# Designing a nanobody against nucleoside diphosphate kinase regulator

The target, nucleoside diphosphate kinase regulator from Gammaproteobacteria: MNLEPEIFICETDYDQLNSFLSRQASNQDIHLLMAELDRAEIIPTNEMPDNVVRMYSEVTFTVSTTGKTFSAQLVYPNEVSSRDTISILSPVGSALLGLSVGQSIEWPLSIDRRTLVKIENVNNSHIDK

The starting nanobody, numbered sequentially along its chain: QVQLVESGGGSVQAGGSLRLSCAASGNIRDFYLIGWFRQGPGKEREGVASINNWLGMLYYTDSVKGRFTISQDNAKNTIYLQMNSLKPEDTAMYFCAGTRDDDADELKPDDYAYWGRGTQVTVSS

Predicted structure:
Amino acid sequence: MNLEPEIFICETDYDQLNSFLSRQASNQDIHLLMAELDRAEIIPTNEMPDNVVRMYSEVTFTVSTTGKTFSAQLVYPNEVSSRDTISILSPVGSALLGLSVGQSIEWPLSIDRRTLVKIENVNNSHIDK
Amino acid sequence: QVQLVESGGGSVQAGGSLRLSCAASGNIRDFYLIGWFRQGPGKEREGVASINNWLGMLYYTDSVKGRFTISQDNAKNTIYLQMNSLKPEDTAMYFCAGTRDDDADELKPDDYAYWGRGTQVTVSS
């Protein structure tokens, strides 16, 4: 049985995500992300560890059902582009936020499908502190 | 059993635009991948564009990048292919396809299990 890992979210992301979510239409599936925000430990932005996934992190992760490795930048939905980006509202994108390198989380993909997502690497060097 | 039905095909002059639609009888978000394929005269079927529903990532074959846009409307249970700056080389039967196989390649026809009947796109020079 996988436990819910402790997640850390910086104050900047917390505020921005809450503002974003408050403006979402009622037909958006935001419940899992909102639950993550509710359970997160909120850290001052200047104290966030470099190995934790933030908004705009470049993340390398594996999906355990296939063993496939992916690399993408975590972005808001309107910022998804032709380069490798993953929306915070996507099932896997929601799972990434606030995890540290080496952590895994079990995440629902549909009503009867679940997967395990593991963080292999996080690059935050391009994000202002 | 999910059925996929394409529409929006037709004839246009080079440089023109078309928008294809694919309506699904079941929930399109249950697919791992859903997208567009095409088969030109005397050619094998090839991937054009796809959406990974788990990651929310979009994939395009190189020859259509910057000209074609795949999108999804979950409320209408439909995917679209906006085709701009069309070239005669884009002439093909276009198919909507999906797969639940999470080991599937994003643009490989053999990895897709659900197929529509296709809609013809003809681009004259």
């Amino acid at each position: 049985m996988n436990l819910e890992p402790e997640i850390f979210i910086c104050e900047t992301d917390y505020d921005q995500l809450n503002s974003f979510l408050s403006r979402q239409a009622s037909n958006q599936d935001i419940h899992l992300l909102m639950a993550e925000l509710d359970r997160a430990e909120i850290i001052p932005t200047n104290e966030m560890p470099d190995n934790v996934v933030r908004m705009y992190s470049e993340v390398t992760f594996t999906v355990s059902t296939t063993g496939k490795t992916f690399s993408a930048q975590l972005v808001y939905p309107n910022e998804v582009s032709s380069r490798d980006t993953i929306s915070i509202l996507s099932p896997v994108g929601s799972a990434l936020l606030g995890l540290s390198v080496g952590q895994s989380i079990e995440w629902p993909l549909s009503i009867d499908r679940r997967t395990l997502v593991k963080i292999e690497n996080v690059n935050n060097s391009h994000i202002d502190k | 059993q999910v059925q996929l039905v394409e529409s929006g095909g037709g004839s246009v002059q080079a440089g023109g635009s078309l928008r294809l639609s694919c309506a699904a009888s079941g929930n399109i978000r249950d697919f791992y991948l859903i997208g567009w394929f095409r088969q030109g005269p005397g050619k094998e079927r090839e991937g054009v564009a796809s959406i990974n529903n788990w990651l929310g990532m979009l994939y395009y074959t190189d020859s259509v990048k910057g000209r074609f846009t795949i999108s999804q409307d979950n409320a209408k249970n439909t995917i679209y292919l906006q085709m701009n700056s069309l070239k005669p080389e884009d002439t093909a039967m276009y198919f909507c396809a999906g797969t639940r196989d999470d080991d599937a390649d994003e643009l490989k026809p053999d990895d897709y299990a659900y197929w529509g009947r296709g809609t013809q796109v003809t681009v004259s020079s």

All structures and effects on binding here are computed, not measured.

## 1. What do Phe57 and Leu102 do together?

M57F/D102L brings a predicted loss. In the parent, the binder's Met57 in CDR2 rests against target Asp84. Its Asp102 in CDR3 hydrogen-bonds to target Thr65, touches Thr66 and forms a salt bridge with Arg113. Leucine cannot make those polar side-chain bonds, but the variant has no reliable pose, and neither change can be blamed alone.

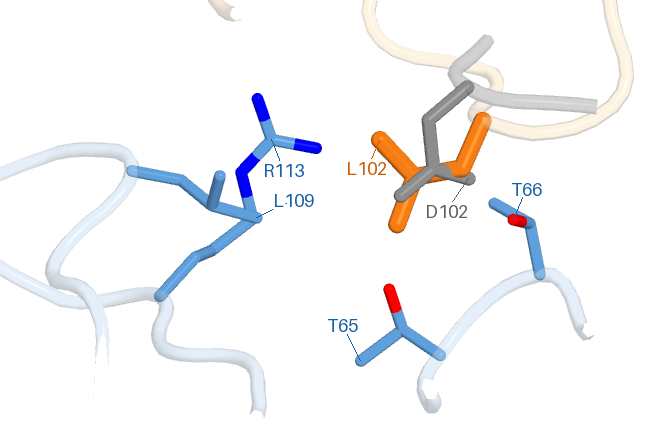
D102L near target Thr65, Thr66 and Arg113, with the old side chain gray, the new one orange and target residues blue. Only one of the repeated predictions is pictured each time, with dashes for its possible hydrogen bonds; a bond that most other predictions lack is treated as absent in the text.

## 2. How does valine compare with Trp54?

With W54V the nanobody is less likely to bind, by the model. Trp54 in CDR2 lies against target Val63, Leu109 and Arg113, and its backbone bonds to that of Val92. Valine probably covers too little of this surface, though its placement is uncertain.

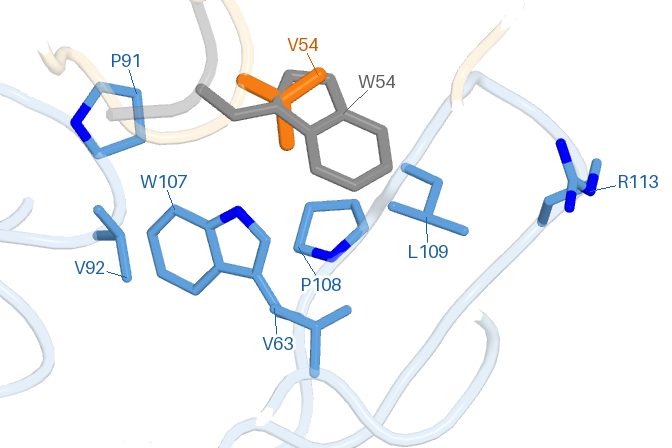
W54V beside target Val63, Val92, Leu109 and Arg113.

## 3. What if position 102 turns positive?

D102R is a large predicted loss. No dependable pose emerges, but replacing the binder's aspartate with arginine plausibly turns attraction to target Arg113 into repulsion.

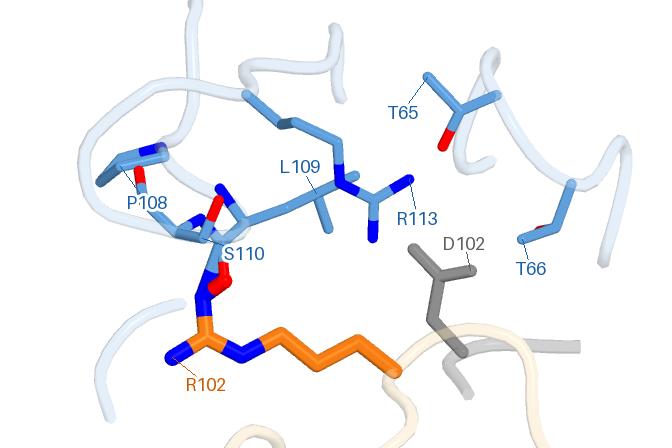
D102R with target Thr65, Thr66 and Arg113.

## 4. How does tryptophan fare at position 57?

M57W gives a large predicted gain and becomes the parent. Where methionine touched only target Asp84, tryptophan packs against Phe70 and Arg83 and hydrogen-bonds to the Thr85 backbone. A broad ring with a hydrogen-bond donor seems to suit this partly polar patch. The binder's Tyr59 also gains contact with Arg83, while its Leu55 lets go of target Ile86 and Ser90.

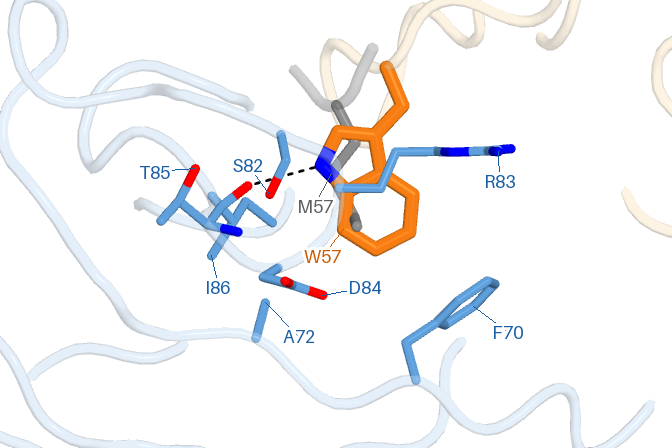
M57W among target Phe70, Arg83, Asp84 and Thr85.

## 5. What does serine do at position 54?

W54S makes the nanobody much less likely to bind, by the model. Serine keeps target Leu109 and hydrogen-bonds to Trp107 and the Pro108 backbone, but gives up Val63, Arg113, Thr115 and the Val92 backbone bond. The new contacts, including several by other binder residues, apparently cannot compensate.

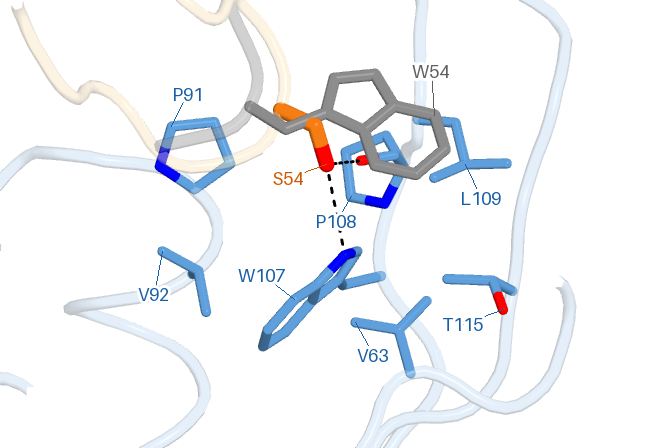
W54S near target Val92, Trp107, Pro108 and Leu109.

## 6. What does Leu102 do on its own?

On the Trp57 parent, D102L causes a large predicted loss. Leucine keeps aspartate's backbone bond to target Lys68 and adds packing with Leu109 and Thr115. However, the binder's Trp54 shifts off Leu109 toward Trp107 and Val117, and its Arg100 loses a backbone bond to target Arg113. Leucine may be crowding an established contact.

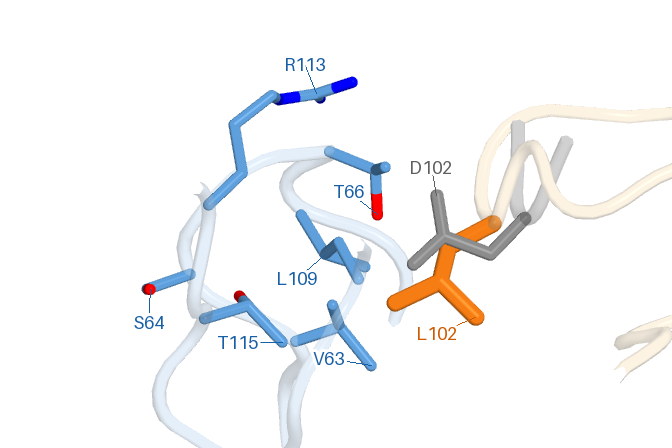
D102L beside target Thr66, Leu109, Arg113 and Thr115.

## 7. What follows from trimming Tyr32 and Arg100?

Y32F/R100S yields a predicted loss. Tyr32 in CDR1 only grazed target Lys68, and phenylalanine makes no lasting contact. Ser100 in CDR3 keeps the backbone bond to target Arg113. These small differences do not explain the outcome.

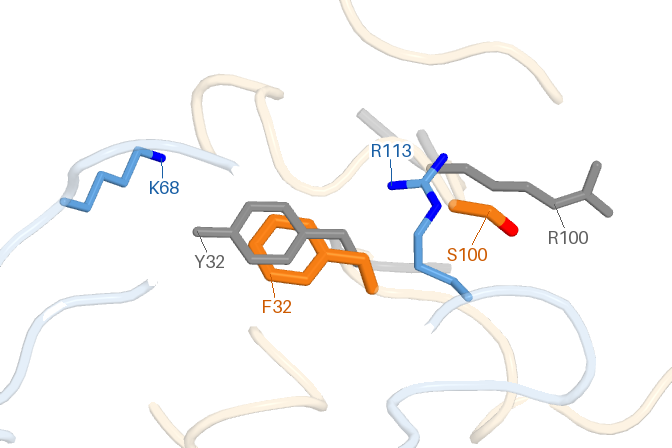
Y32F/R100S with target Lys68 and Arg113.

## 8. How does a ring fare at position 104?

For A104F, the result is a large predicted loss. Alanine and phenylalanine at this CDR3 position both just brush target Lys68, so the contacts offer no explanation.

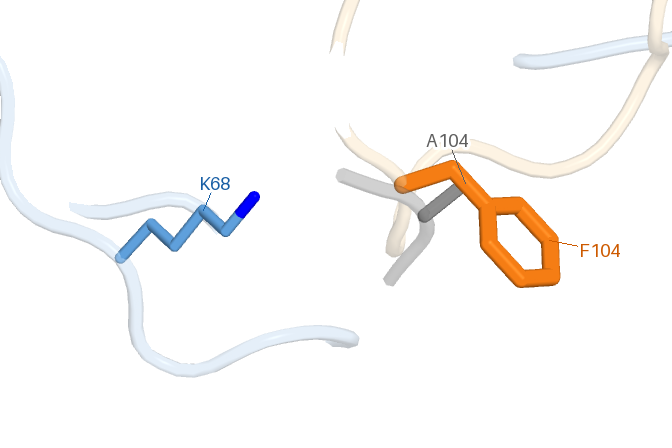
A104F next to target Lys68.

## 9. What about an acid at 54 and a ring at 55?

W54D/L55F is more likely to bind, by the model, and becomes the parent. Asp54 gives up target Val63 and Thr115, keeps Leu109 and the Val92 backbone bond, and forms a salt bridge with Arg113. Phe55 retains leucine's contacts with target Phe61, Phe70 and Val92, adding Val63 and Ile86.

Backbone bonding to Arg113 also passes from the binder's Arg100 to its Arg29 and Asp30 in CDR1. Charge pairing and fuller hydrophobic packing may both help, but neither change is tested alone.

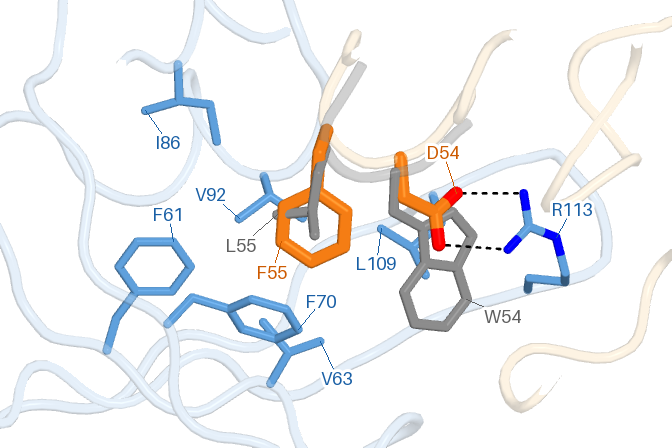
W54D/L55F among target Phe61, Val63, Phe70, Ile86, Val92, Leu109 and Arg113.

## 10. How do Val54 and Asp106 compare with the parent?

D54V/E106D produces a large predicted loss, with no trustworthy pose. Valine cannot form Asp54's salt bridge to target Arg113, while Glu106 in CDR3 only skimmed target Arg83. The lost bridge is the likelier cause, though the changes are not separated.

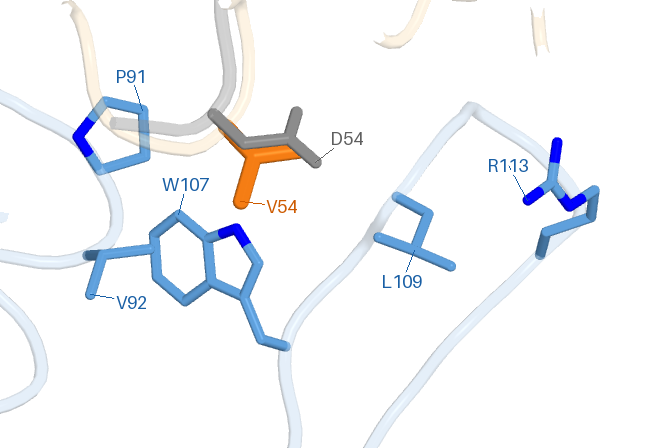
D54V near target Val92, Leu109 and Arg113.

## 11. Does the charge at position 100 matter?

R100E leaves predicted binding about the same, and the parent stays. Neither side chain holds a steady target contact, which probably explains the tolerance. The binder's Asp102 gains a backbone bond to target Lys68 without evident benefit.

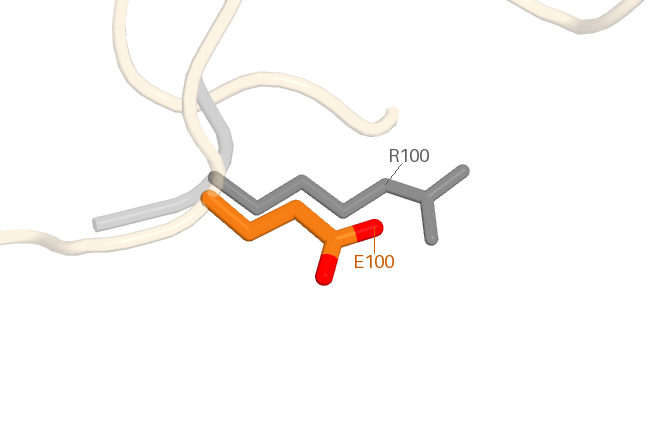
R100E, with no target residue close enough to draw.

## 12. What do Asn29 and Ser57 bring?

The R29N/W57S variant is far less likely to bind, by the model. Asn29 keeps the backbone bond to target Arg113 but loses the salt bridge to the target's Asp29. Ser57 loses tryptophan's hold on target Phe70, Arg83 and the Thr85 backbone, making only glancing contacts. The binder's Phe55 also leaves target Val63. Either change could be responsible, and new backbone bonds to target Ser87 and Ser90 seem insufficient compensation.

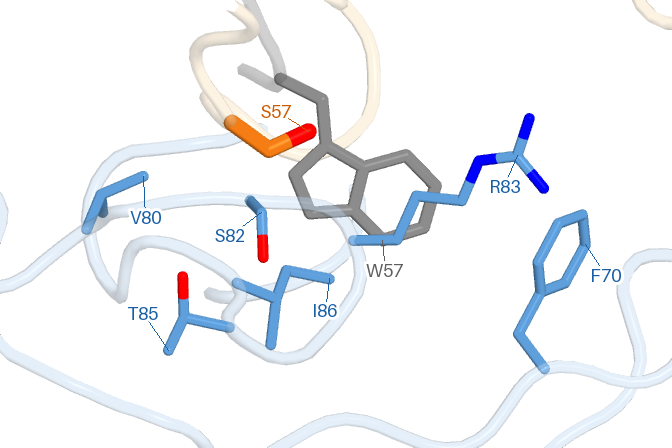
W57S with target Phe70, Arg83 and Thr85.

## 13. What does an acid do at position 32?

Y32D leads to a predicted loss. The binder's tyrosine lightly touched target Thr66 and Arg113, whereas aspartate forms a salt bridge with Arg113. The contacts alone do not explain this; perhaps an arginine already paired with the binder's Asp54 has little more to offer.

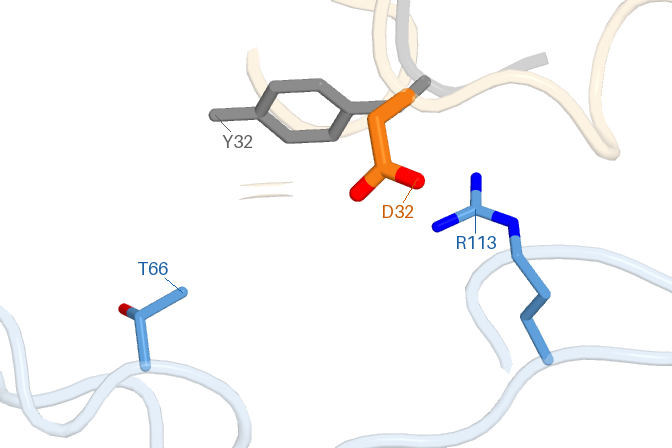
Y32D beside target Thr66 and Arg113.

## 14. How does threonine fare at position 102?

D102T earns a predicted gain and is carried forward. In this parent, the binder's Asp102 only packs against target Thr66. Threonine keeps that contact and adds a hydrogen bond to the Thr65 backbone. A compact polar residue seems to fit here better than the longer leucine or arginine.

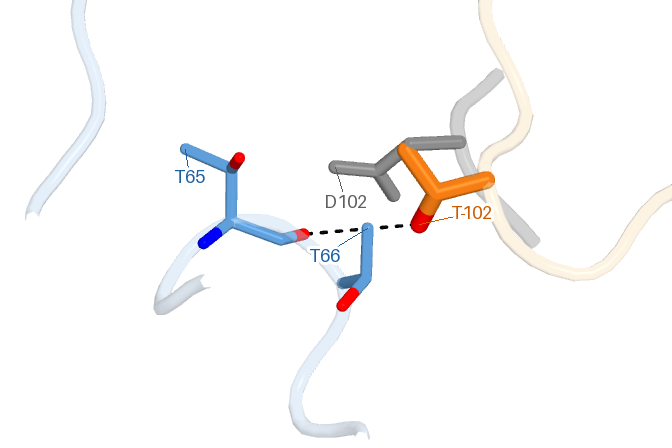
D102T with target Thr65 and Thr66.

## 15. What if Asp30 becomes tyrosine?

D30Y makes essentially no predicted difference and is not kept. The binder loses hydrogen bonds to target Ser110 and Arg113, but also sheds a negative charge near target Asp112. These effects may cancel. Elsewhere, its Arg29 gains contact with target Pro91, while its Arg100 approaches the like-charged Arg113.

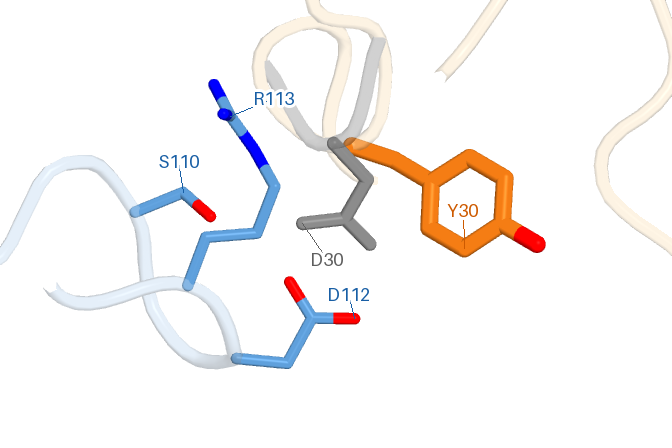
D30Y near target Ser110, Asp112 and Arg113.

## 16. What do Pro54 and Leu57 do together?

D54P/W57L results in a large predicted loss, and the nanobody sits differently. Pro54 keeps target Leu109 and makes a backbone bond to Trp107, but loses the Val92 bond and Arg113 salt bridge. Leu57 leaves target Arg83 and Thr85 for the hydrophobic patch that the parent's Phe55 fills. Altering both CDR2 anchors probably dislodges the loop.

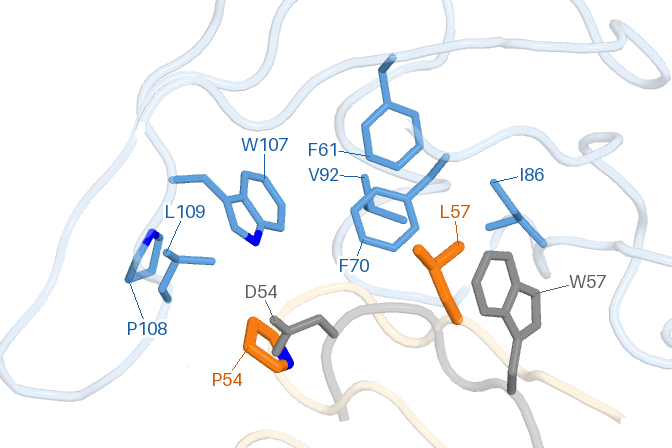
D54P/W57L among target Phe61, Phe70, Ile86, Val92, Trp107 and Leu109.

## What the target wants

The best design comes from trial 14 and carries W54D/L55F/M57W/D102T. It is much more likely to bind than the start, by the model, and its interface is confidently predicted.

Its sequence: QVQLVESGGGSVQAGGSLRLSCAASGNIRDFYLIGWFRQGPGKEREGVASINNDFGWLYYTDSVKGRFTISQDNAKNTIYLQMNSLKPEDTAMYFCAGTRDTDADELKPDDYAYWGRGTQVTVSS

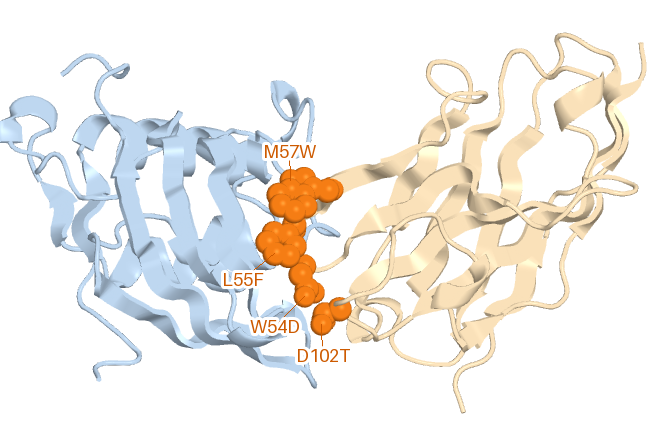
The final complex, with the target pale blue, the binder pale orange and side chains that differ from the start as orange spheres.

The predictions favor an interface centered on CDR2. Asp54 pairs with target Arg113 and bonds to the Val92 backbone, alongside an aromatic Phe55 that fills the patch of Phe61, Val63, Phe70, Ile86 and Val92. Position 57 suits tryptophan, which spans target Phe70 and Arg83 while bonding to Thr85. In CDR3, position 102 suits a small polar threonine against target Thr65 and Thr66.

Around these anchors, the binder's Arg29, Asp103 and Glu106 form salt bridges with target Asp29, Lys68 and Arg83, respectively, though none is tested alone. Binder positions 30 and 100 tolerate tyrosine and glutamate, respectively.

The predictions argue against valine or serine at 54, leucine or arginine at 102, aspartate at 32 and phenylalanine at 104. Proline at 54 and serine or leucine at 57 are also suspect, though seen only in paired changes.